# Shaping a minibinder for a Terasakiella thioester dehydrase

The starting design is a 93-residue minibinder that meets its target, a thioester dehydrase family protein from Terasakiella, with two helices, a strand and a loop. All structures and outcomes here are computed, with no binding measured.

Target sequence: MWKESKQEPDILAERHQGTLIELDLCPQSDLFQFQGHFPEQPILPGVGQLDWAVRFATDRFSLTQTIAEISQLKFRDLMLPEVQITLKLDLQKEKNRVVFSYTSGEKTFSSGIIKLSDQ

Starting binder: GGNISIRTLITIAILLRKLKEEDPEDYEEYKKLLEENGVTIEEEEDEDEDIIYLEANGKKIIVRFEKSDYNEFFMTKEEIEKLKLEMLKEVLQ

The two are predicted to dock like this:
């Protein structure tokens, strides 16, 4: 018996410039996050989008702080399976935060600010 | 064991905000159930923001929702009910 939970998107490309990281992601249709959401049209739930932003930011910036605050959280458009998107992560050290957005061209799907603890 | 993650608290904040908007009676019932099970919930709002403070198991989170932007969360009733159950299970662990 195996237990495999596919909860992370395929990463197609990655770019780094200072404290800015861009990840080209493809949310594959067999992700756990699409189960039951929605039978006629799978959509990546907003909480899943935030979870990926937190996990990738923590990993890529090797963050040791916990999250103290989430602000300016916006979900403006639907994220669909098999559609390439870019996650932008901007670590603003002076403000102790990571700003994230999910985009495709001029379209913004979601964005927010992850404020880190002072520890 | 028995630790609520920060991500769980963030999810609860989002869910509470959505419930308050769409089903205030269910929101009050769910909020009471969470509070009975060790989640401290405080809320503030002004003309610009709705703010939810959550604390459980020594962990705290603040989630701010701006009123001026398009903040519609694309959650169906089906997803809301699924998340209500999942978050309650996390709280009860």
């Amino acid at each position: 018996m195996w237990k495999e939970s596919k909860q992370e998107p395929d990463i197609l490309a990655e770019r780094h410039q200072g404290t800015l990281i861009e990840l080209d992601l493809c949310p594959q249709s067999d992700l756990f996050q699409f189960q039951g959401h929605f039978p006629e049209q799978p959509i990546l739930p907003g909480v899943g989008q935030l979870d990926w932003a937190v996990r990738f930011a923590t990993d890529r910036f090797s963050l040791t702080q916990t999250i103290a605050e989430i602000s300016q959280l916006k979900f403006r458009d639907l994220m669909l399976p098999e559609v390439q998107i870019t996650l932008k992560l901007d670590l603003q050290k002076e403000k102790n935060r990571v700003v994230f957005s999910y985009t495709s061209g001029e379209k913004t799907f979601s964005s927010g600010i992850i404020k880190l603890s002072d520890q | 064991g028995g630790n609520i993650s920060i991500r769980t608290l963030i999810t609860i904040a989002i869910l509470l905000r959505k419930l308050k908007e769409e089903d205030p009676e269910d929101y009050e019932e769910y909020k009471k159930l969470l509070e009975e099970n060790g989640v401290t919930i405080e809320e503030e709002e002004d003309e610009d923001e709705d703010i939810i403070y959550l604390e459980a198991n020594g962990k705290k989170i603040i989630v701010r929702f701006e009123k001026s932007d398009y903040n519609e969360f694309f959650m169906t009733k089906e997803e809301i009910e699924k998340l209500k159950l999942e978050m309650l299970k996390e709280v009860l662990q």

On the binder's helix 1, Ile10, Thr11 and Ile14 cover a nonpolar patch formed by the target's Val47, Leu50, Ile70 and Leu73, while the binder's Arg7 makes a salt bridge with target Asp51. The binder's strand 3 pairs with the target strand running from Ala68 to Ser71. The binder loop that follows lies against the target's Phe38, Phe75 and Arg76, and helix 3 reaches target Gln35 and His37.

Each variant is compared with the template, meaning the best design so far. Mutations always refer to the binder.

## Helix 3, strand 3 and helix 1

What does E78D, on helix 3, do to binding?

Result: Computed binding is about the same, and the template stays. The binder's Glu78 only grazes target Pro39, and the shorter Asp has no steady contact. With the charge kept and little contact to lose, the swap probably matters little.

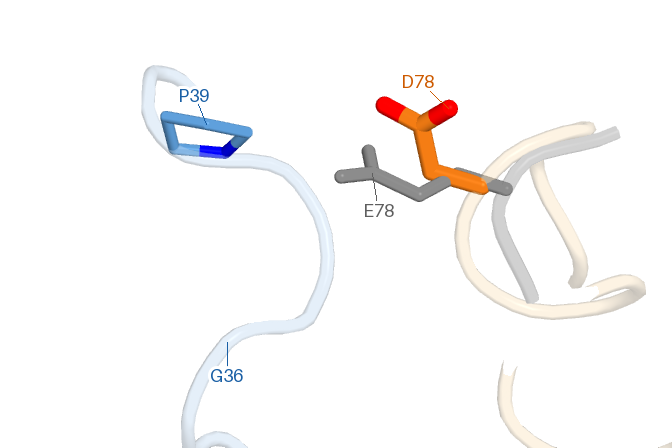
E78D near target Gly36 and Pro39, with the old side chain gray, the new one orange and target residues blue. The close-ups each come from a single predicted structure, whose polar contacts are dashed; the text follows the consensus of the predictions, so the two can differ.

How does R64V fare on strand 3?

Result: It is predicted to weaken binding greatly and is dropped. The binder's Arg64 rests against target Glu69 and Ser71, forms a salt bridge with Glu69 and hydrogen-bonds through its backbone to target Ile70. Val suits strands but has neither Arg's reach nor its charge. The variant cannot be placed reliably on the target, so its contacts are unknown.

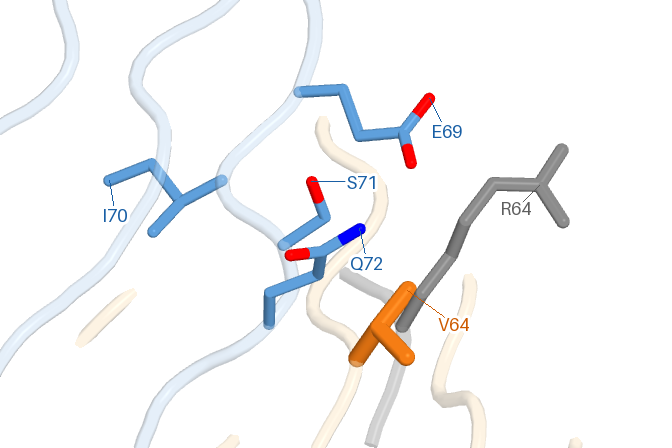
R64V with target Glu69, Ile70, Ser71 and Gln72.

What about R64H at the same position?

Result: This mutation is computed to be unfavorable, though less so than Val, and Arg stays. Again the binding pose is uncertain. His is polar, but shorter than Arg and mostly uncharged at neutral pH. Together, the two variants suggest that a long, positive side chain beside target Glu69 helps hold the strands together.

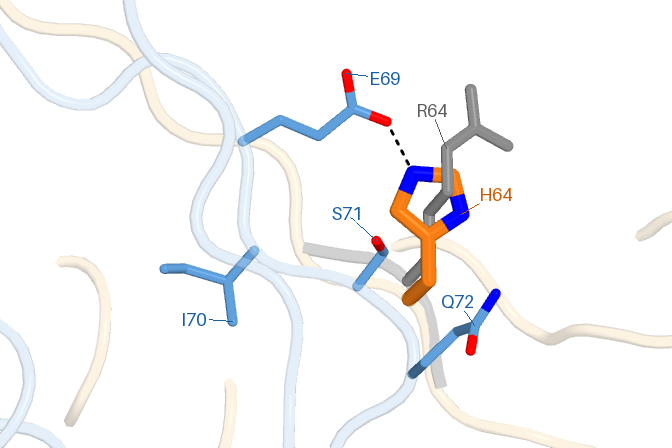
R64H with target Glu69, Ile70, Ser71 and Gln72.

How does helix 1 respond to I14F?

Result: Computed binding goes up, and this variant becomes the template. The binder's Ile14 touches target Val47 and Leu73, and Phe keeps both while reaching Leu50 and Phe75. The broad ring probably fills this nonpolar patch more completely. Elsewhere, the binder's Arg7 settles against target Val54 and Arg55, and its Phe65 meets target Leu73.

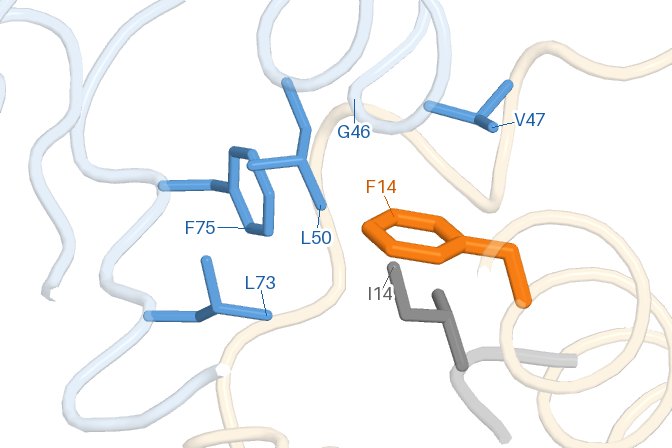
I14F with target Gly46, Val47, Leu50, Leu73 and Phe75.

What follows from I62Q on strand 3?

Result: The variant is expected to be a much weaker binder and is set aside. The binder's Ile62 leans on target Glu69 and makes backbone hydrogen bonds with target Ala68 and Ile70. Gln keeps only the link to Ile70. The binder's Ile61 also leaves target Ile67, and Arg7 loses its new contacts. A flexible, polar side chain may support the strand pairing less well than a hydrophobic one.

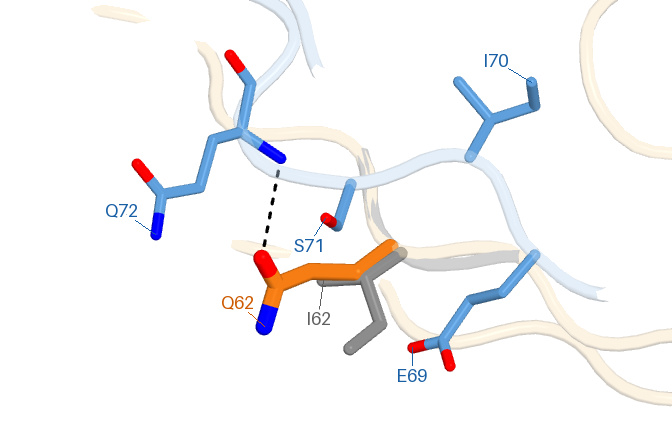
I62Q with target Glu69, Ile70, Ser71 and Gln72, the old binder laid onto the new pose.

Back on helix 1, what is the effect of F14S?

Result: It is predicted to weaken binding, so Phe stays. Where the ring spans the target's Val47, Leu50, Leu73 and Phe75, Ser merely brushes Leu50. A small polar group likely leaves the patch poorly covered.

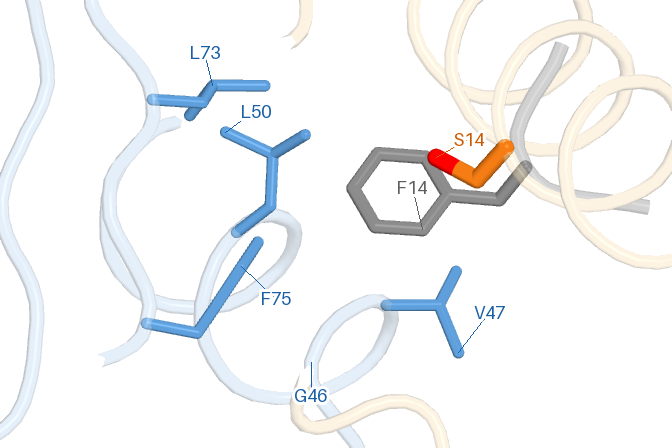
F14S with target Gly46, Val47, Leu50, Leu73 and Phe75.

## The binder loop and its surroundings

What does T76S do in the loop?

Result: The mutation is computed to be favorable and joins the template. The binder's Thr76 sits against target His37 and Phe38. Ser stays on His37 and adds a hydrogen bond to the backbone of target Gly36. Shedding the methyl group may let the hydroxyl find a better angle to that backbone.

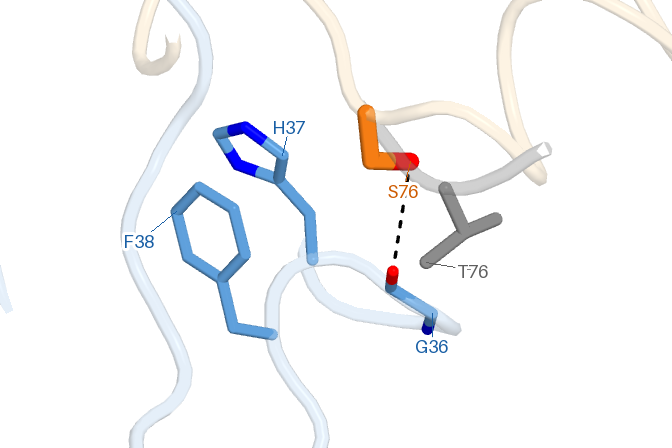
T76S with target Gly36, His37 and Phe38.

How does M87K fare on helix 3?

Result: Predicted binding hardly moves, and Met is retained. Neither side chain has a lasting contact with the target, which may be why a new positive charge is tolerated here.

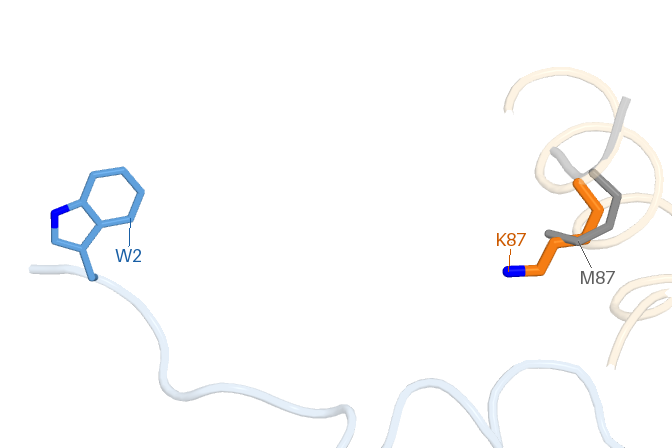
M87K with target Trp2.

What happens with E79L, on the same helix?

Result: It is predicted to strengthen binding and is carried forward. In the template, the binder's Glu79 touches only target Pro45, whereas Leu nestles among Phe32, His37 and Pro45. These rings plausibly suit a hydrocarbon better than a carboxylate, which is costly to remove from water. The binder also gains contacts from Leu83 to target Phe32 and from Phe14 to target Gly46, and its Lys82 hydrogen-bonds to target Gln35.

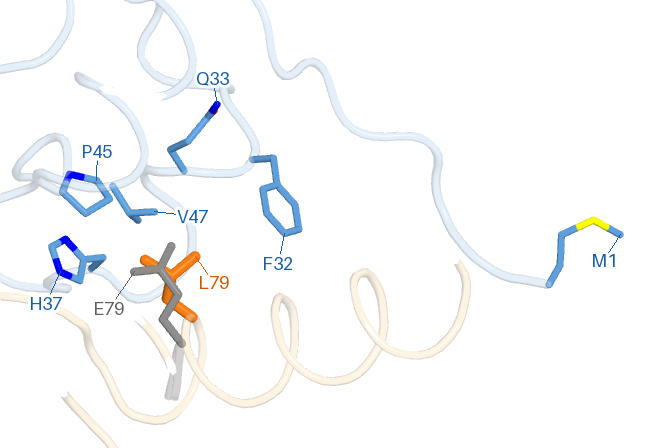
E79L with nearby target residues, including Phe32, His37 and Pro45.

What does the loop make of D69W?

Result: The variant is expected to bind about as well as the template and is not kept. The binder's Asp69 now lies against target Lys74 and Phe75, with a hydrogen bond to the Phe75 backbone. Trp gives up that bond and rests on Lys74 and Arg76. The binder's Glu86 reaches target Trp2, while its Phe14 leaves target Gly46. Gains and losses may simply cancel.

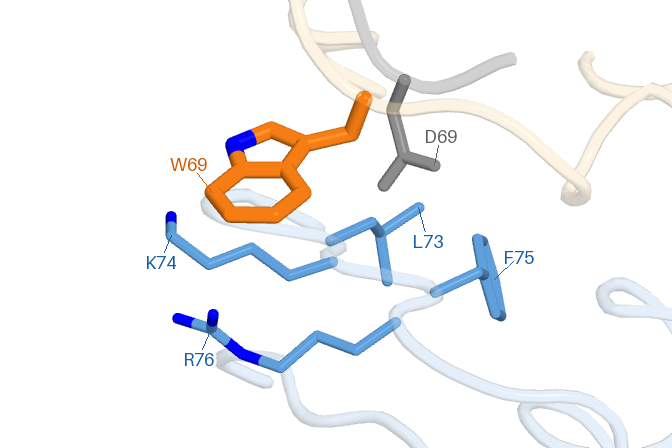
D69W with target Leu73, Lys74, Phe75 and Arg76.

And N71T, a little further along the loop?

Result: It is computed to be neutral, leaving the template as it is. Neither Asn nor Thr holds a steady contact, but the surroundings shift. The binder's Phe74 gains backbone hydrogen bonds to target Gly46 and Val47, while its Phe14, Leu79 and Leu83 slip off target Gly46, His37 and Phe32, respectively. New hydrogen bonds need not bring a predicted gain when packing is lost.

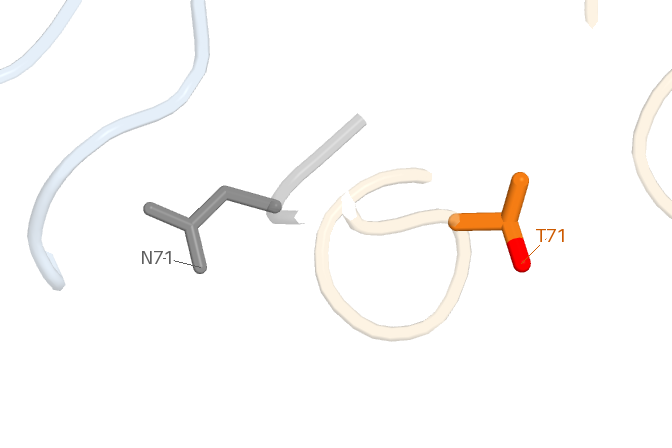
N71T, with the old binder laid onto the new pose and no target residue close enough to draw.

What comes of E72G in the loop?

Result: Computed binding rises, giving a new template. The binder's Glu72 lies against target Phe75, whereas Gly makes a backbone hydrogen bond with target Gly46. Gly can adopt backbone angles that other residues resist, which may let the loop approach more closely. Removing an acid from beside an aromatic ring could also help. The gain comes even though the binder's Leu83 loses touch with target Phe32.

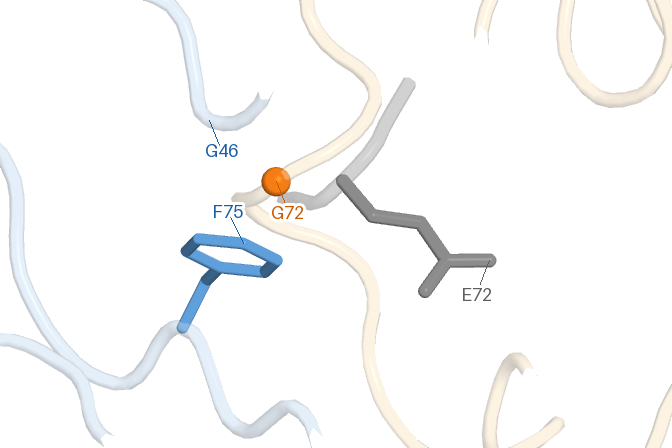
E72G with target Gly46 and Phe75.

How does F74Q affect binding?

Result: No clear change is predicted, so the template keeps Phe. The binder's Phe74 contacts target Phe38, Ile43 and Leu78, and its backbone hydrogen-bonds to target His37. Gln preserves that bond and the Phe38 contact. The ring's extra packing apparently adds little.

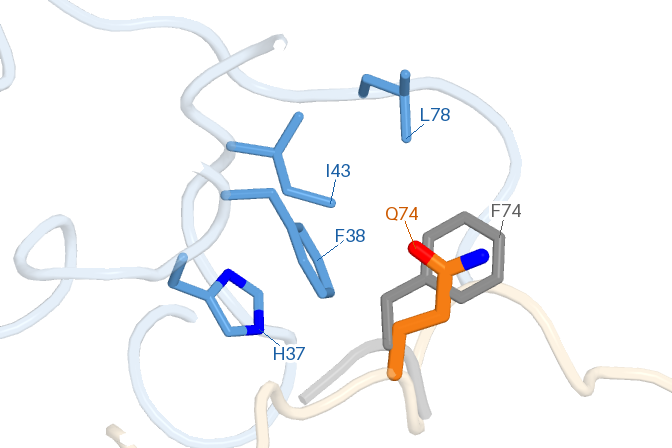
F74Q with target His37, Phe38, Ile43 and Leu78.

What about D50V/F73I/F74Q, which spans strand 2 and the loop?

Result: This variant is expected to be a stronger binder, and all three mutations enter the template. Binder positions 50 and 73 have no steady target contact before or after. Gln74 keeps just the backbone bond to target His37, and the binder's Arg64 no longer packs against target Glu69. These contacts do not explain the gain. Since F74Q alone is neutral, the other mutations or the combination presumably matter, but none can be credited individually.

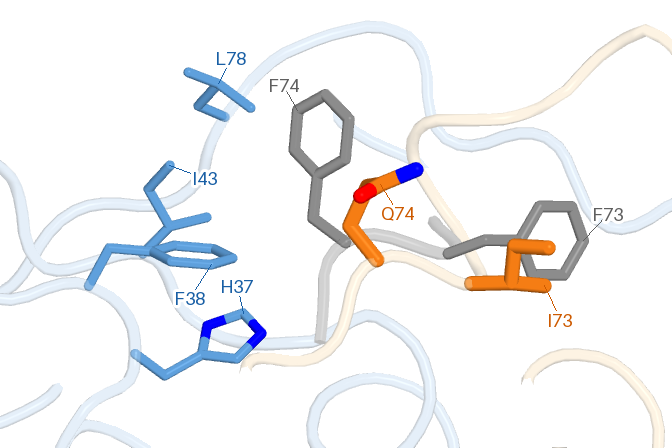
F74Q and F73I with target His37, Phe38, Ile43 and Leu78.

## The paired strands, the nonpolar patch and the loop

How does strand 3 take I62L?

Result: Computed binding holds level, and Ile remains. Leu reproduces both the backbone bonds to target Ala68 and Ile70 and the contact with Glu69. Set beside the Gln variant, this suggests that hydrophobic character matters more here than exact branching.

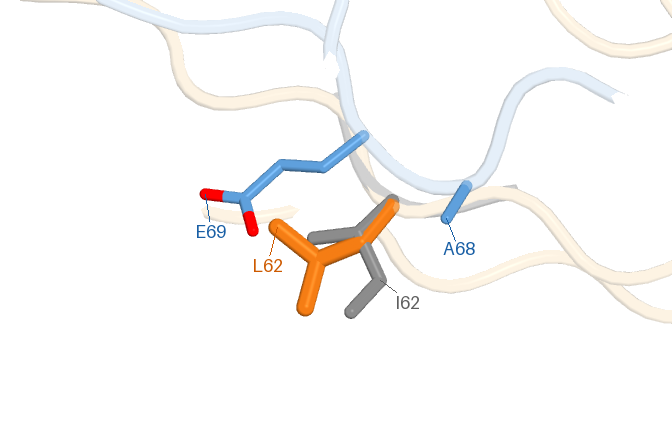
I62L with target Ala68 and Glu69.

What does V63E do next door?

Result: Computed binding goes down, so Val is kept. Both side chains touch target Ile70, but Glu brings a charge to a nonpolar surface, which is a likely cost. Helix 1 also rearranges: the binder's Ile10 gains target Val54 and Ile67, while its Thr11 leaves target Val47 and its Phe14 leaves target Leu73. The binder's Glu66 stops packing on target Lys74 as well.

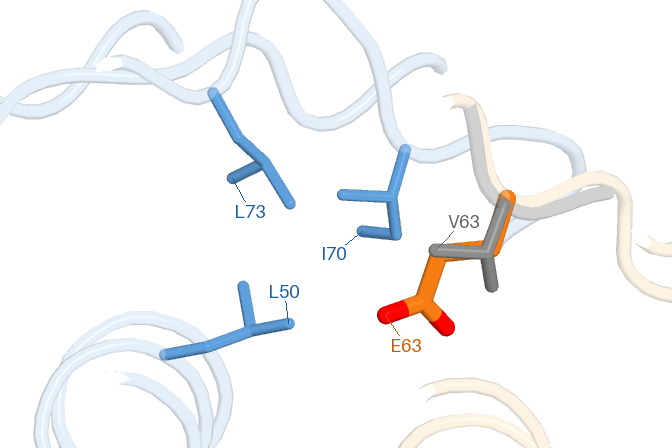
V63E with target Leu50, Ile70 and Leu73.

In the loop, what is the effect of Q74N?

Result: It is computed to make little difference and is not adopted. Asn keeps the backbone hydrogen bond to target His37 and touches target Phe38. Phe, Gln and Asn all support that bond, so the backbone seems to matter more than the side chain.

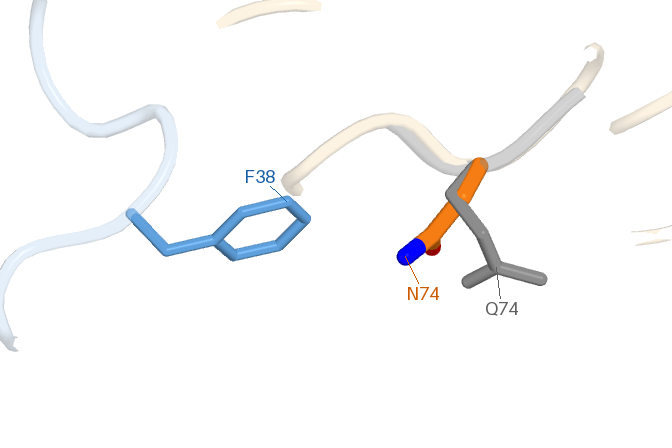
Q74N with target Phe38.

How does F14L fare on helix 1?

Result: It is predicted to weaken binding sharply, and Phe stays. Leu still meets target Val47 and Leu50 but misses Gly46, Leu73 and Phe75. The binder's Thr11 also loses target Val47, and its Asp69 lets go of target Phe75, although Arg64 packs on target Glu69 again. Ile, Ser and Leu all fall short of Phe, pointing to a need for the ring's breadth. The steeper drop for Leu than for Ser does not rank those two, because their templates differ.

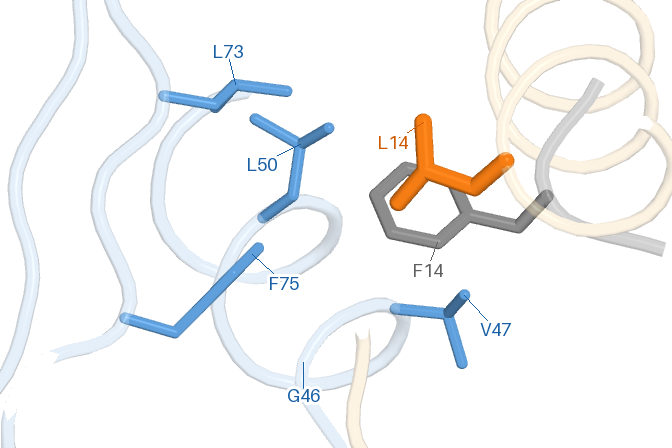
F14L with target Gly46, Val47, Leu50, Leu73 and Phe75.

What does N71D do in the loop?

Result: Predicted binding is essentially unchanged, and Asn is retained. The binder's Asn71 just skims target Phe75 and Arg76, and Asp forms no steady contact despite the nearby positive charge. The binder's Ile73, Met75 and Ser76 pick up contacts with target Gly46, Val47 and His37, respectively, while its Phe14 loses Gly46. As with Thr, the loop seems to readjust without net benefit.

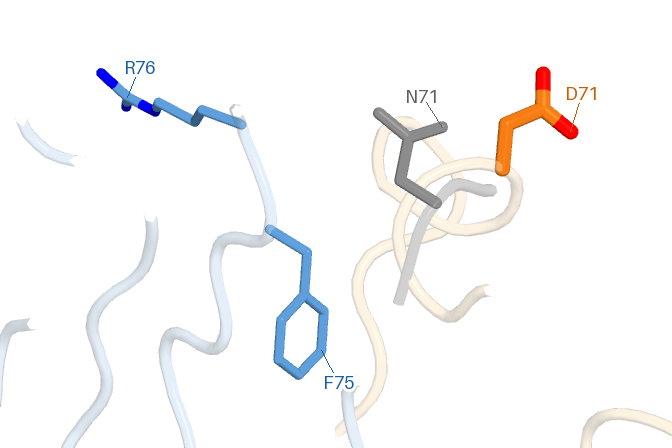
N71D with target Phe75 and Arg76.

## The assembled interface

The best design carries I14F/D50V/E72G/F73I/F74Q/T76S/E79L. It is expected to be a much stronger binder than the starting design, and its interface is modelled with confidence.

Final binder: GGNISIRTLITIAFLLRKLKEEDPEDYEEYKKLLEENGVTIEEEEDEDEVIIYLEANGKKIIVRFEKSDYNGIQMSKELIEKLKLEMLKEVLQ

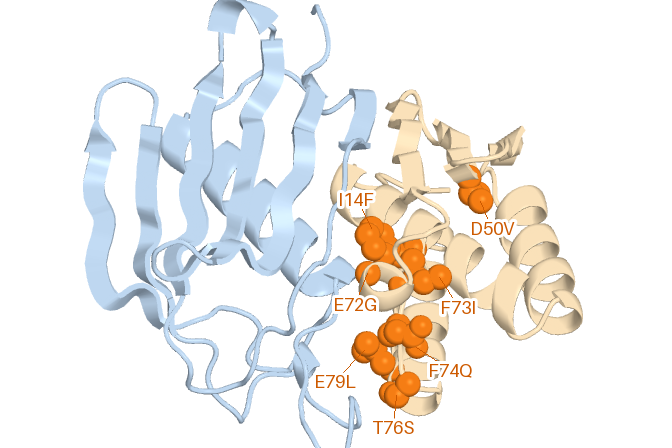
The whole final complex, with the target pale blue, the binder pale orange and side chains that differ from the start as orange spheres.

## What this target wants from a binder

The predictions favor broad, nonpolar coverage of the target's Val47, Leu50, Leu73 and Phe75. Phe at binder position 14 supplies it, and smaller side chains are best avoided there. The binder's Ile10 and Thr11 extend the coverage, and its Arg7 pairs with target Asp51, though these positions are untested.

Along the target's Ala68 to Ser71 strand, the predictions favor intact backbone pairing, with Ile or Leu at binder position 62, nonpolar Val at 63 and Arg at 64 to meet target Glu69. Avoid Gln at 62, Glu at 63, and Val or His at 64.

In the binder loop, small residues that allow hydrogen bonds to the target backbone are favored: Gly at 72 and Ser at 76. On helix 3, Leu at 79 is preferred to an acid against target Phe32, His37 and Pro45. Binder positions 69, 71, 74, 78 and 87 tolerate the substitutions tried, with no predicted gain from any of them alone.